Q: The target is osmotically-inducible lipoprotein OsmE: MSKQALLLACALASMAGCASKLENPTDYYTYRDQPLVKQVEEGMTESQVRNIGGPPSSSARRKVNAGICNDYILNQDGHQQAYHVSFDGSGRVEEKGFMTCQQREQAEREKAQKQAEHDGY

The starting antibody Fv, with heavy (HC) and light (LC) chains each numbered sequentially, is: VH: QVQLVQSGAEVKKPGSSVKVSCKASGYTFTKYSIHWVRQAPGQGLEWMGQILPGTGYTDYNQRFKGRVTITADESTSTAYMELSSLRSEDTAVYYCARGVSLTSDYFGIWGQGTLVTVSS VL: DIVMTQTPLSLSVTPGQPASISCRSSQSLVFIDDENLLHWYLQKPGQSPQLLIYEASNRFSGVPDRFSGSGSGTDFTLKISRVEAEDVGVYYCMQSLESPYTFGQGTKLEIK

Here is the predicted structure of the unmutated complex.
Amino acid sequence: MSKQALLLACALASMAGCASKLENPTDYYTYRDQPLVKQVEEGMTESQVRNIGGPPSSSARRKVNAGICNDYILNQDGHQQAYHVSFDGSGRVEEKGFMTCQQREQAEREKAQKQAEHDGY
Amino acid sequence: QVQLVQSGAEVKKPGSSVKVSCKASGYTFTKYSIHWVRQAPGQGLEWMGQILPGTGYTDYNQRFKGRVTITADESTSTAYMELSSLRSEDTAVYYCARGVSLTSDYFGIWGQGTLVTVSS
Amino acid sequence: DIVMTQTPLSLSVTPGQPASISCRSSQSLVFIDDENLLHWYLQKPGQSPQLLIYEASNRFSGVPDRFSGSGSGTDFTLKISRVEAEDVGVYYCMQSLESPYTFGQGTKLEIK
């Protein structure tokens, strides 16, 4: 794989969470052909995502923001990687990335706590 | 006015199932969670589970070990709780209650309760 | 599961006197920005539960101001400044931080 293709994958992954301290930037490249990574898009329903990647391993109600988060386990080249697909309060995909729903919720909680401290409420 | 109206009392034999309905009115059904809470005679309150109508998300108290199924029908704005393999200790009043937002679950609106009696 | 423990389990109060009910959780109920996901309900005889206090200290709409909630972390208190006959019933605390949501055992308030 060329250096240019790897840099592009990392740049795209940074928009989807590549710069997150919880994600390995090369995971986007390693798992690029997984159906959930390749085909799931913002605005899809849970049913559409289930048609792409099958049933989730677990599901969690989001607490900081409205919606649902689904956990998946991706398998590639003998390795397993956590992957989440998160839906907004209208049931549409809002975000996805290489972490568990628990890790995603903790990140949202930390962001909300920092915002609350900044606003002085 | 916001209301939750439940189905009437039931008498059941051990080993059977019961399905209690909870009809919501006065608000957008898909914008709030519905929870089920039971109360055995002379006892406290026990949370059984929840549903977010419109999403199909359910969450159950593991104490019931898969005996509880919560569903919702958006076309009638009605939630249902089904409890299977009934035992005498399942004799209780079953309440539905509504959460107050998509992220906050304290229960400002309660159904009137449904008495389920399990006896031979 | 988060265990909620209420004390006392029974309380007999002369009308016009204050009452205080304690609720203790097995772990902290703090969420964001010091919000505590602890709520108080009253179940009057023969009725469904009704919400009194949400998020530790906020009175629900229509609840008289003689009811107040306080506390944070693991220790919470419901106070009634002057008990009235209509306040009889069973008081429950509930946590909504983690599933399964759990209630305290209840505190029965009676008039003596």
């Amino acid at each position: 794989m060329s250096k240019q293709a790897l840099l592009l994958a990392c740049a795209l992954a940074s928009m989807a969470g590549c710069a997150s301290k919880l994600e390995n930037p090369t995971d986007y490249y390693t798992y690029r052909d997984q159906p959930l990574v390749k085909q799931v898009e913002e605005g899809m329903t849970e049913s559409q995502v289930r048609n792409i990647g099958g049933p989730p391993s677990s599901s969690a109600r989001r607490k900081v923001n409205a919606g649902i988060c689904n956990d998946y386990i991706l398998n590639q080249d003998g390795h397993q990687q956590a992957y989440h697909v998160s839906f907004d309060g209208s049931g549409r995909v809002e975000e996805k990335g290489f972490m568990t729903c628990q890790q995603r919720e903790q990140a949202e909680r930390e962001k909300a706590q920092k915002q609350a401290e900044h606003d002085g409420y | 006015q916001v209301q939750l109206v439940q189905s009437g009392a039931e008498v059941k034999k051990p080993g059977s199932s019961v399905k209690v309905s909870c009809k919501a009115s006065g608000y957008t059904f898909t914008k709030y969670s519905i929870h089920w809470v039971r109360q055995a005679p002379g006892q406290g309150l026990e949370w059984m589970g929840q549903i977010l109508p419109g999403t199909g998300y359910t969450d159950y108290n593991q104490r019931f070990k898969g005996r509880v199924t919560i569903t919702a029908d958006e076309s009638t704005s009605t939630a249902y709780m089904e409890l299977s393999s009934l035992r005498s200790e399942d004799t209780a009043v079953y309440y539905c209650a509504r959460g107050v937002s998509l992220t906050s679950d304290y229960f400002g609106i309660w159904g009137q309760g449904t008495l389920v009696t399990v006896s031979s | 599961d988060i265990v909620m423990t209420q004390t006392p389990l029974s309380l007999s109060v002369t009308p016009g006197q204050p009452a205080s009910i304690s609720c203790r959780s097995s772990q902290s109920l703090v969420f964001i920005d010091d919000e505590n996901l602890l709520h108080w309900y009253l179940q009057k005889p023969g009725q469904s539960p009704q919400l009194l206090i949400y998020e530790a200290s906020n009175r629900f709409s229509g609840v008289p101001d003689r009811f107040s909630g306080s506390g944070s972390g693991t220790d919470f208190t419901l106070k009634i400044s002057r008990v009235e006959a209509e306040d009889v019933g069973v008081y429950y605390c509930m946590q909504s931080l983690e599933s399964p949501y759990t209630f305290g055992q209840g505190t029965k308030l009676e008039i003596k």

A: All structures and outcomes here come from prediction rather than measurement.

Q: Does threonine in place of HC Ser104, with glutamate in place of LC Leu97, push predicted affinity up or down?

A: Neither, it seems. Both original residues only graze the target. HC Thr104 in CDR-H3 now rests against target Lys63, while LC Glu97 in CDR-L3 makes a backbone hydrogen bond to that lysine and a salt bridge with target Arg109. The added contacts bring no clear benefit, so the starting design remains the current lead.

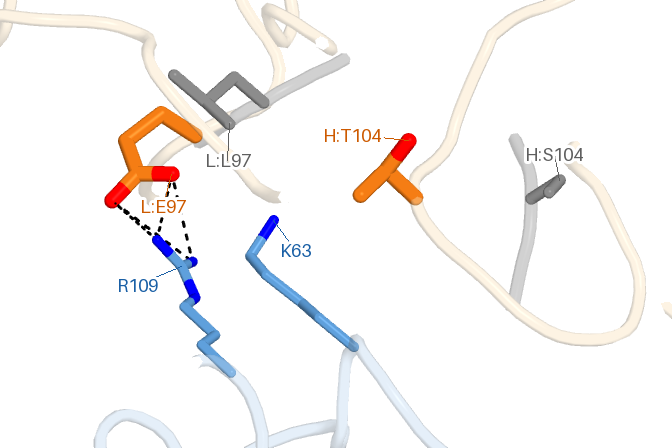
HC Thr104 and LC Glu97 with target Lys63 and Arg109, showing old side chains in gray, new ones in orange and target residues in blue. Each close-up shows one of several predicted models, with close polar atoms joined by dashes; the description keeps to bonds found in a majority of the models.

Q: With histidine in place of HC Leu102 and tyrosine in place of LC Ile32, does the mutant retain, exceed or fall short of the current lead's predicted binding?

A: It retains it, and the lead stays. HC His102 keeps the backbone hydrogen bond to target Arg61 but loses contact with Ala66. In CDR-L1, LC Tyr32 trades target Val64, Ala112 and Gln113 for Glu105, Gln106, Arg109 and a hydrogen bond to the Gln102 backbone. Other hydrogen bonds form and break elsewhere, so gains and losses may cancel.

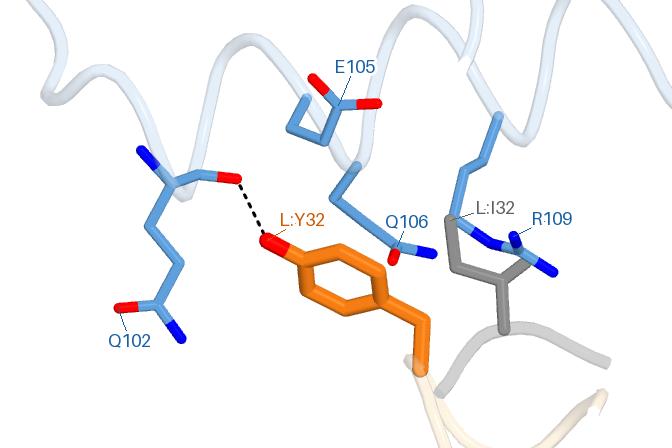
Tyrosine in place of LC Ile32 near target Gln102, Glu105, Gln106 and Arg109, with the old binder overlaid on the new pose.

Q: Does the mutant with phenylalanine in place of LC Leu37 and valine in place of LC Leu97 lose predicted affinity?

A: Yes, a large loss is predicted. These leucines, in CDR-L1 and CDR-L3, only brush target Lys63, yet the mutant cannot be reliably placed on the target. Such light contacts don't explain the loss.

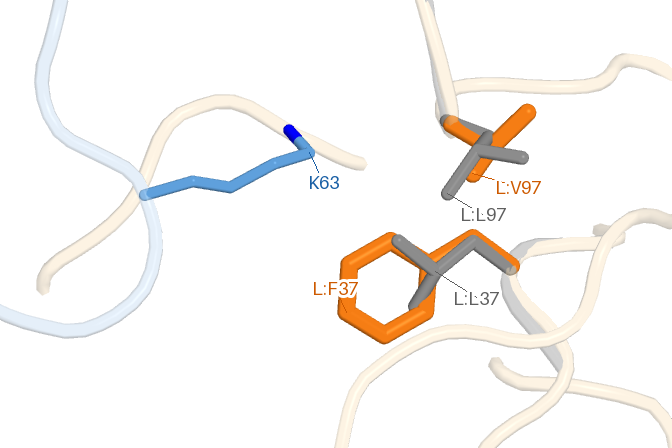
LC Phe37 and LC Val97 near target Lys63, overlaid on the earlier pose.

Q: Might glycine in place of HC Leu52, with threonine in place of LC Ser96, be expected to weaken binding?

A: Yes, much poorer binding is expected, with no dependable bound structure. In the current lead, HC Leu52 in CDR-H2 grazes target Ile68, and LC Ser96 makes a backbone hydrogen bond to target Lys63. Glycine could loosen one loop, or threonine's branch crowd the other.

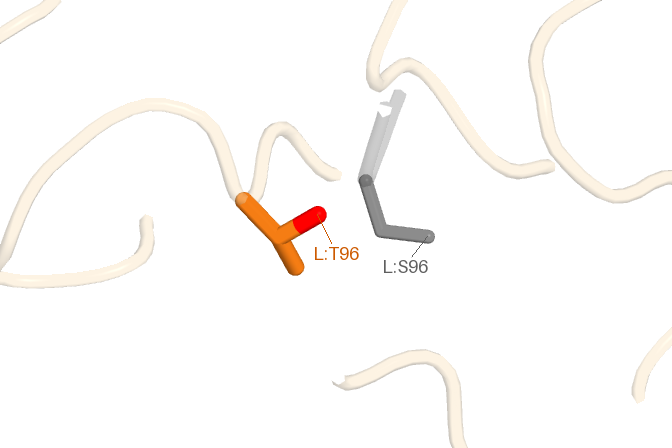
Threonine in place of LC Ser96, with no target residue near enough to be drawn.

Q: Which way does asparagine in place of HC Leu52, on its own, move predicted affinity?

A: Sharply down, and the binding mode becomes uncertain. Leucine's faint contact with target Ile68 hardly accounts for that. Its hydrophobic bulk may support the surrounding binding surface, a role neither polar asparagine nor glycine would fill.

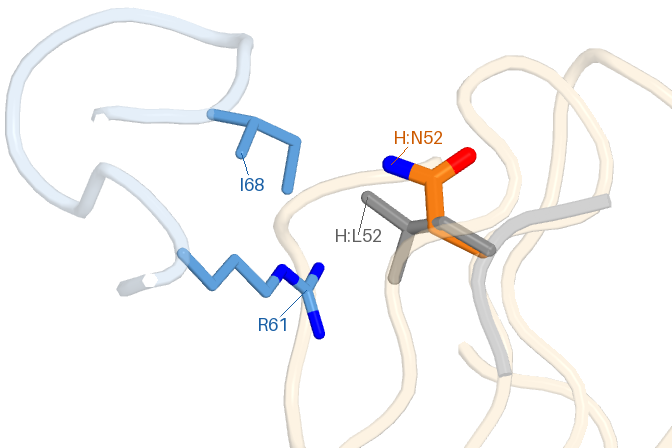
Asparagine in place of HC Leu52 near target Arg61 and Ile68, overlaid on the earlier pose.

Q: Take phenylalanine in place of HC Thr55 and alanine in place of HC Gly99. Does modelled binding match, exceed or fall short of the current lead's?

A: It exceeds it, and this mutant becomes the current lead. In CDR-H2, HC Thr55 scarcely reaches target Ile68, whereas the phenylalanine lies against Gly67, Ile68 and Gly91. A broad ring plausibly suits this patch, where glycines leave the backbone accessible beside a hydrophobic side chain. HC residue 99 in CDR-H3 has no stable target contact before or after, though alanine could help indirectly.

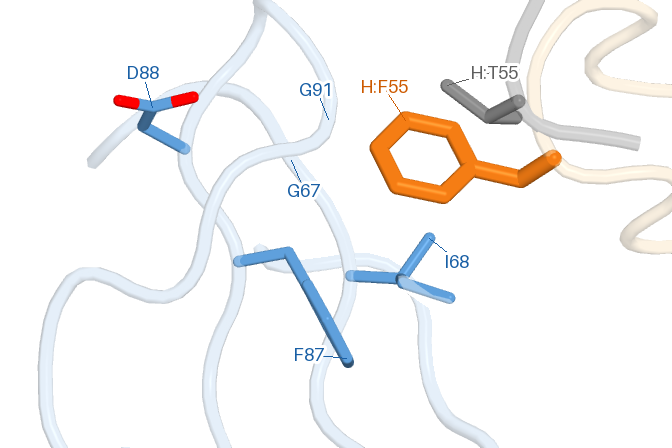
Phenylalanine in place of HC Thr55, with target Gly67, Ile68, Phe87, Asp88 and Gly91.

Q: Is predicted affinity lost with tyrosine in place of HC Ser33 and phenylalanine in place of HC Tyr57?

A: Yes, heavily, and no convincing complex emerges. In the current lead, HC Ser33 in CDR-H1 hydrogen-bonds to target Arg61, and HC Tyr57 in CDR-H2 covers the target's strand residues Ser59, Ala60, Arg61 and Ile68. A ring replacing serine may crowd the arginine, or the lost tyrosine hydroxyl may matter.

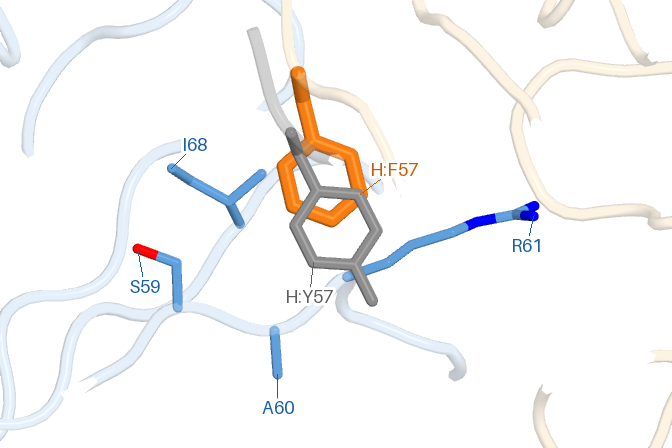
Phenylalanine in place of HC Tyr57, with target Ser59, Ala60, Arg61 and Ile68.

Q: Would you expect poorer binding with alanine in place of HC Asp105?

A: Yes, far poorer binding is expected. This CDR-H3 aspartate forms a salt bridge with target Arg61, which alanine cannot make, and the mutant has no trustworthy placement. As the only mutation, it suggests that pairing with the arginine's positive charge anchors the interface.

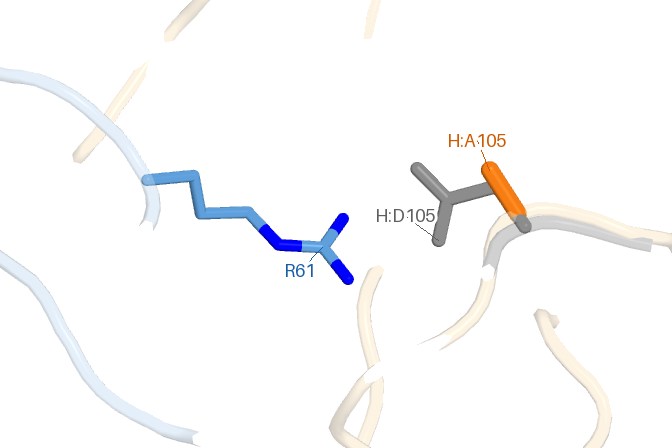
Alanine in place of HC Asp105 near target Arg61, overlaid on the earlier pose.

Q: Does asparagine in place of LC Phe31 send computed affinity up or down?

A: Far down. The CDR-L1 phenylalanine nestles against target Lys63, Val64 and Arg109, with a backbone hydrogen bond to the last. Its ring probably suits the valine and the long carbon stems of the charged residues, which small, polar asparagine would cover poorly. The mutant's own contacts are uncertain.

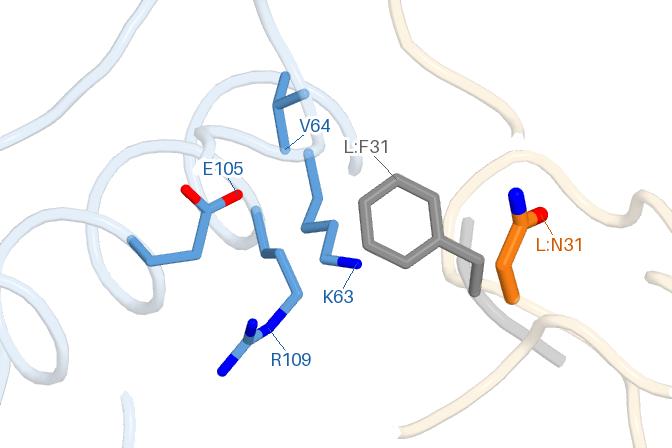
Asparagine in place of LC Phe31, with target Lys63, Val64, Glu105 and Arg109.

Q: How does isoleucine in place of HC Thr103, with valine in place of LC Phe31, compare with the current lead in predicted binding?

A: It falls far short, without a reliable bound arrangement. HC Thr103 in CDR-H3 sits against the target's loop residues Asn65 and Ala66, where isoleucine would add bulk and remove a hydroxyl. LC Val31 stays hydrophobic but lacks the ring's reach across target Lys63, Val64 and Arg109. Either mutation could be responsible.

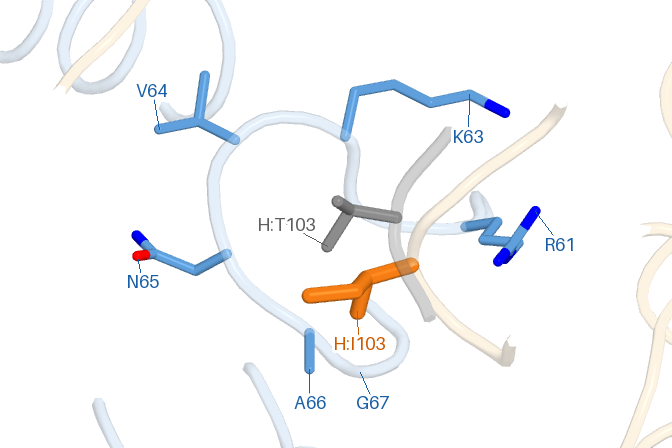
Isoleucine in place of HC Thr103, with target Arg61 and Lys63 through Gly67.

Q: Does glycine in place of HC Ser33, with asparagine in place of LC Leu37, cost predicted affinity?

A: Yes, a great deal, and where this mutant sits is unclear. Glycine removes the serine hydroxyl, the likely source of a hydrogen bond to target Arg61. LC Leu37 only skims target Lys63 but may support its own loop. The two effects can't be separated.

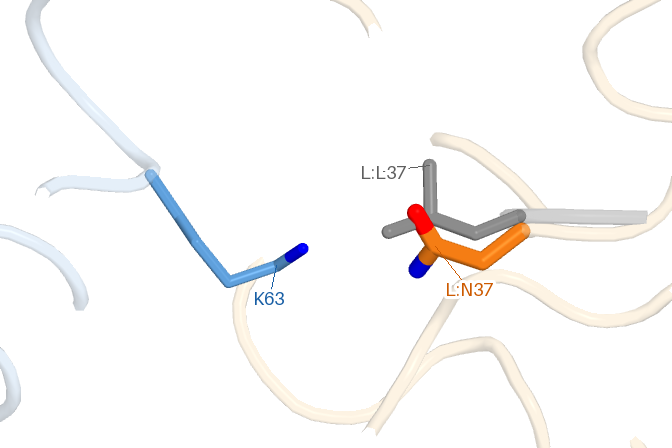
Asparagine in place of LC Leu37 near target Lys63, overlaid on the earlier pose.

Q: Might the mutant with aspartate in place of HC Gly56 be expected to bind more poorly?

A: No, it is predicted to bind better and becomes the current lead. The CDR-H2 glycine has no lasting target contact. Aspartate reaches a target helix, making a salt bridge with Arg50 and a backbone hydrogen bond to Glu46, and neighbouring HC Phe55 now also leans on that glutamate. Charge pairing and a wider contact surface probably explain the gain.

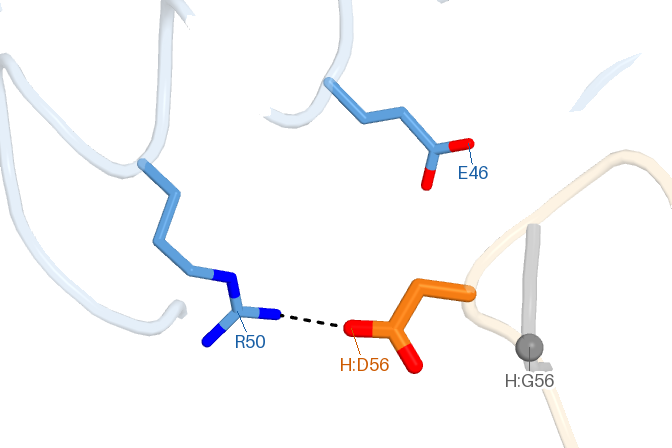
Aspartate in place of HC Gly56, with target Glu46 and Arg50.

Q: What about phenylalanine in place of HC Leu52 and tyrosine in place of HC Gly54: is predicted affinity up or down?

A: Down by a wide margin, with no well-defined complex. In the current lead, HC Leu52 rests against target Arg61, and HC Gly54 just reaches target Glu46. Adding rings may overcrowd CDR-H2, or the loop may need glycine's backbone freedom.

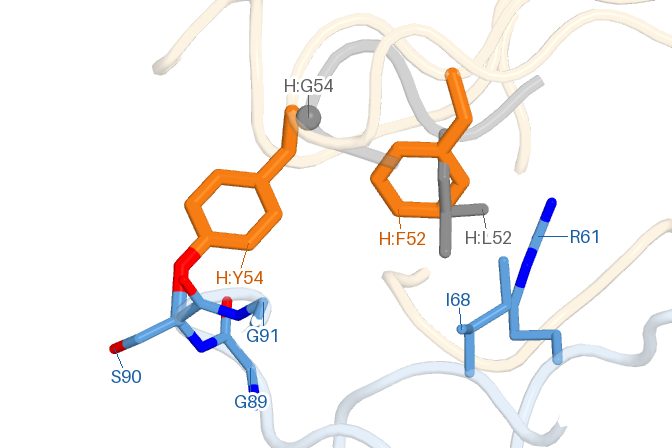
HC Phe52 and HC Tyr54, with target Arg61, Ile68, Gly89, Ser90 and Gly91.

Q: With alanine in place of HC Phe55 and glutamate in place of LC Asp33, does computed binding match, exceed or trail the current lead's?

A: It trails far behind. HC Phe55 covers target Glu46, Gly67, Ile68, Gly89 and Gly91, while alanine merely grazes Glu46 and Ile68. In CDR-L1, LC Glu33 keeps the backbone hydrogen bond to target Gln113 and lies against it instead of Ala116. HC Leu52 also shifts from target Arg61 to Ile68, and LC Val30 loses its backbone hydrogen bond to target Arg109. The missing ring is the likeliest cause, though it isn't isolated.

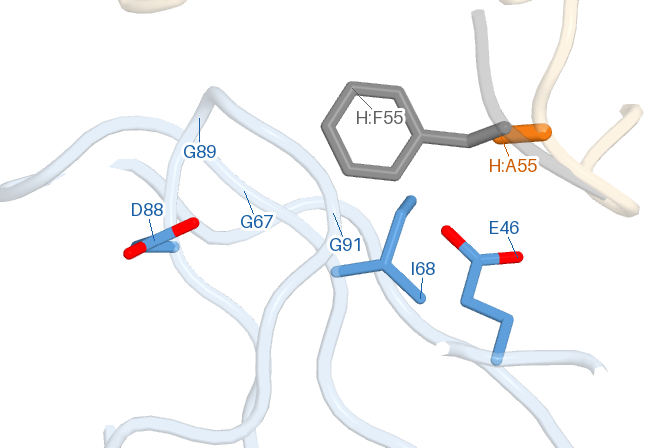
Alanine in place of HC Phe55, with target Glu46, Gly67, Ile68, Asp88, Gly89 and Gly91.

Q: Does the mutant with lysine in place of HC Tyr57 and glycine in place of LC Val30 lose predicted affinity?

A: Yes, the predicted loss is large, and its placement is unresolved. Lysine removes the ring covering target Ser59, Ala60, Arg61 and Ile68, and would put positive charge near the arginine. Glycine may loosen CDR-L1 where LC Val30 makes its backbone hydrogen bond to target Arg109. Either or both could matter.

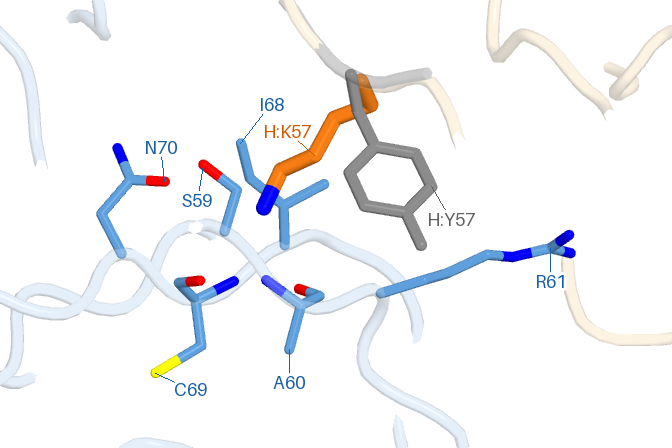
Lysine in place of HC Tyr57 near target Ser59, Ala60, Arg61 and Ile68, overlaid on the earlier pose.

Q: Which design is best overall?

A: The one carrying HC Phe55, HC Asp56 and HC Ala99. It is predicted to bind far better than the start, with moderate confidence in its interface: VH: QVQLVQSGAEVKKPGSSVKVSCKASGYTFTKYSIHWVRQAPGQGLEWMGQILPGFDYTDYNQRFKGRVTITADESTSTAYMELSSLRSEDTAVYYCARAVSLTSDYFGIWGQGTLVTVSS VL: DIVMTQTPLSLSVTPGQPASISCRSSQSLVFIDDENLLHWYLQKPGQSPQLLIYEASNRFSGVPDRFSGSGSGTDFTLKISRVEAEDVGVYYCMQSLESPYTFGQGTKLEIK

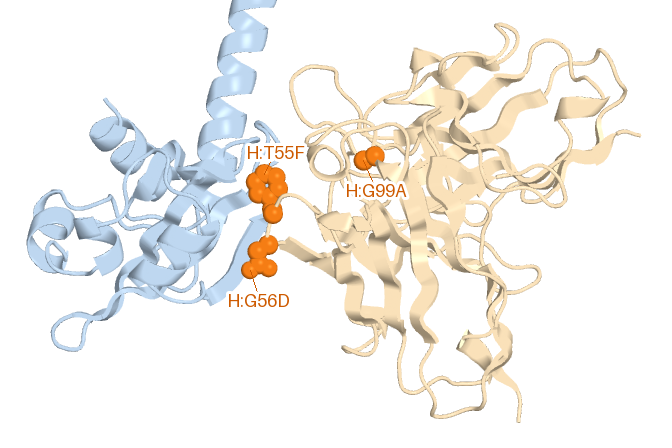
The whole final complex, with the target pale blue, the binder pale orange and side chains that differ from the start as orange spheres.

Q: What does this target want from a binder?

A: The predictions favor surrounding target Arg61 with a negative charge from HC Asp105, hydrogen bonds from HC Ser33 and HC Gln50, and packing from HC Leu52 and HC Tyr57. They also favor aromatic rings at LC 31, against target Lys63, Val64 and Arg109, and at HC 55, over target Ile68 and nearby glycines, plus an acidic residue at HC 56 facing target Arg50.

Single mutations argue against removing the charge of HC Asp105 or putting a small polar residue in place of HC Leu52 or LC Phe31. Paired mutations suggest, less certainly, that a design should avoid shrinking HC Phe55, adding more rings to CDR-H2, or replacing HC Ser33, HC Tyr57 or LC Leu37.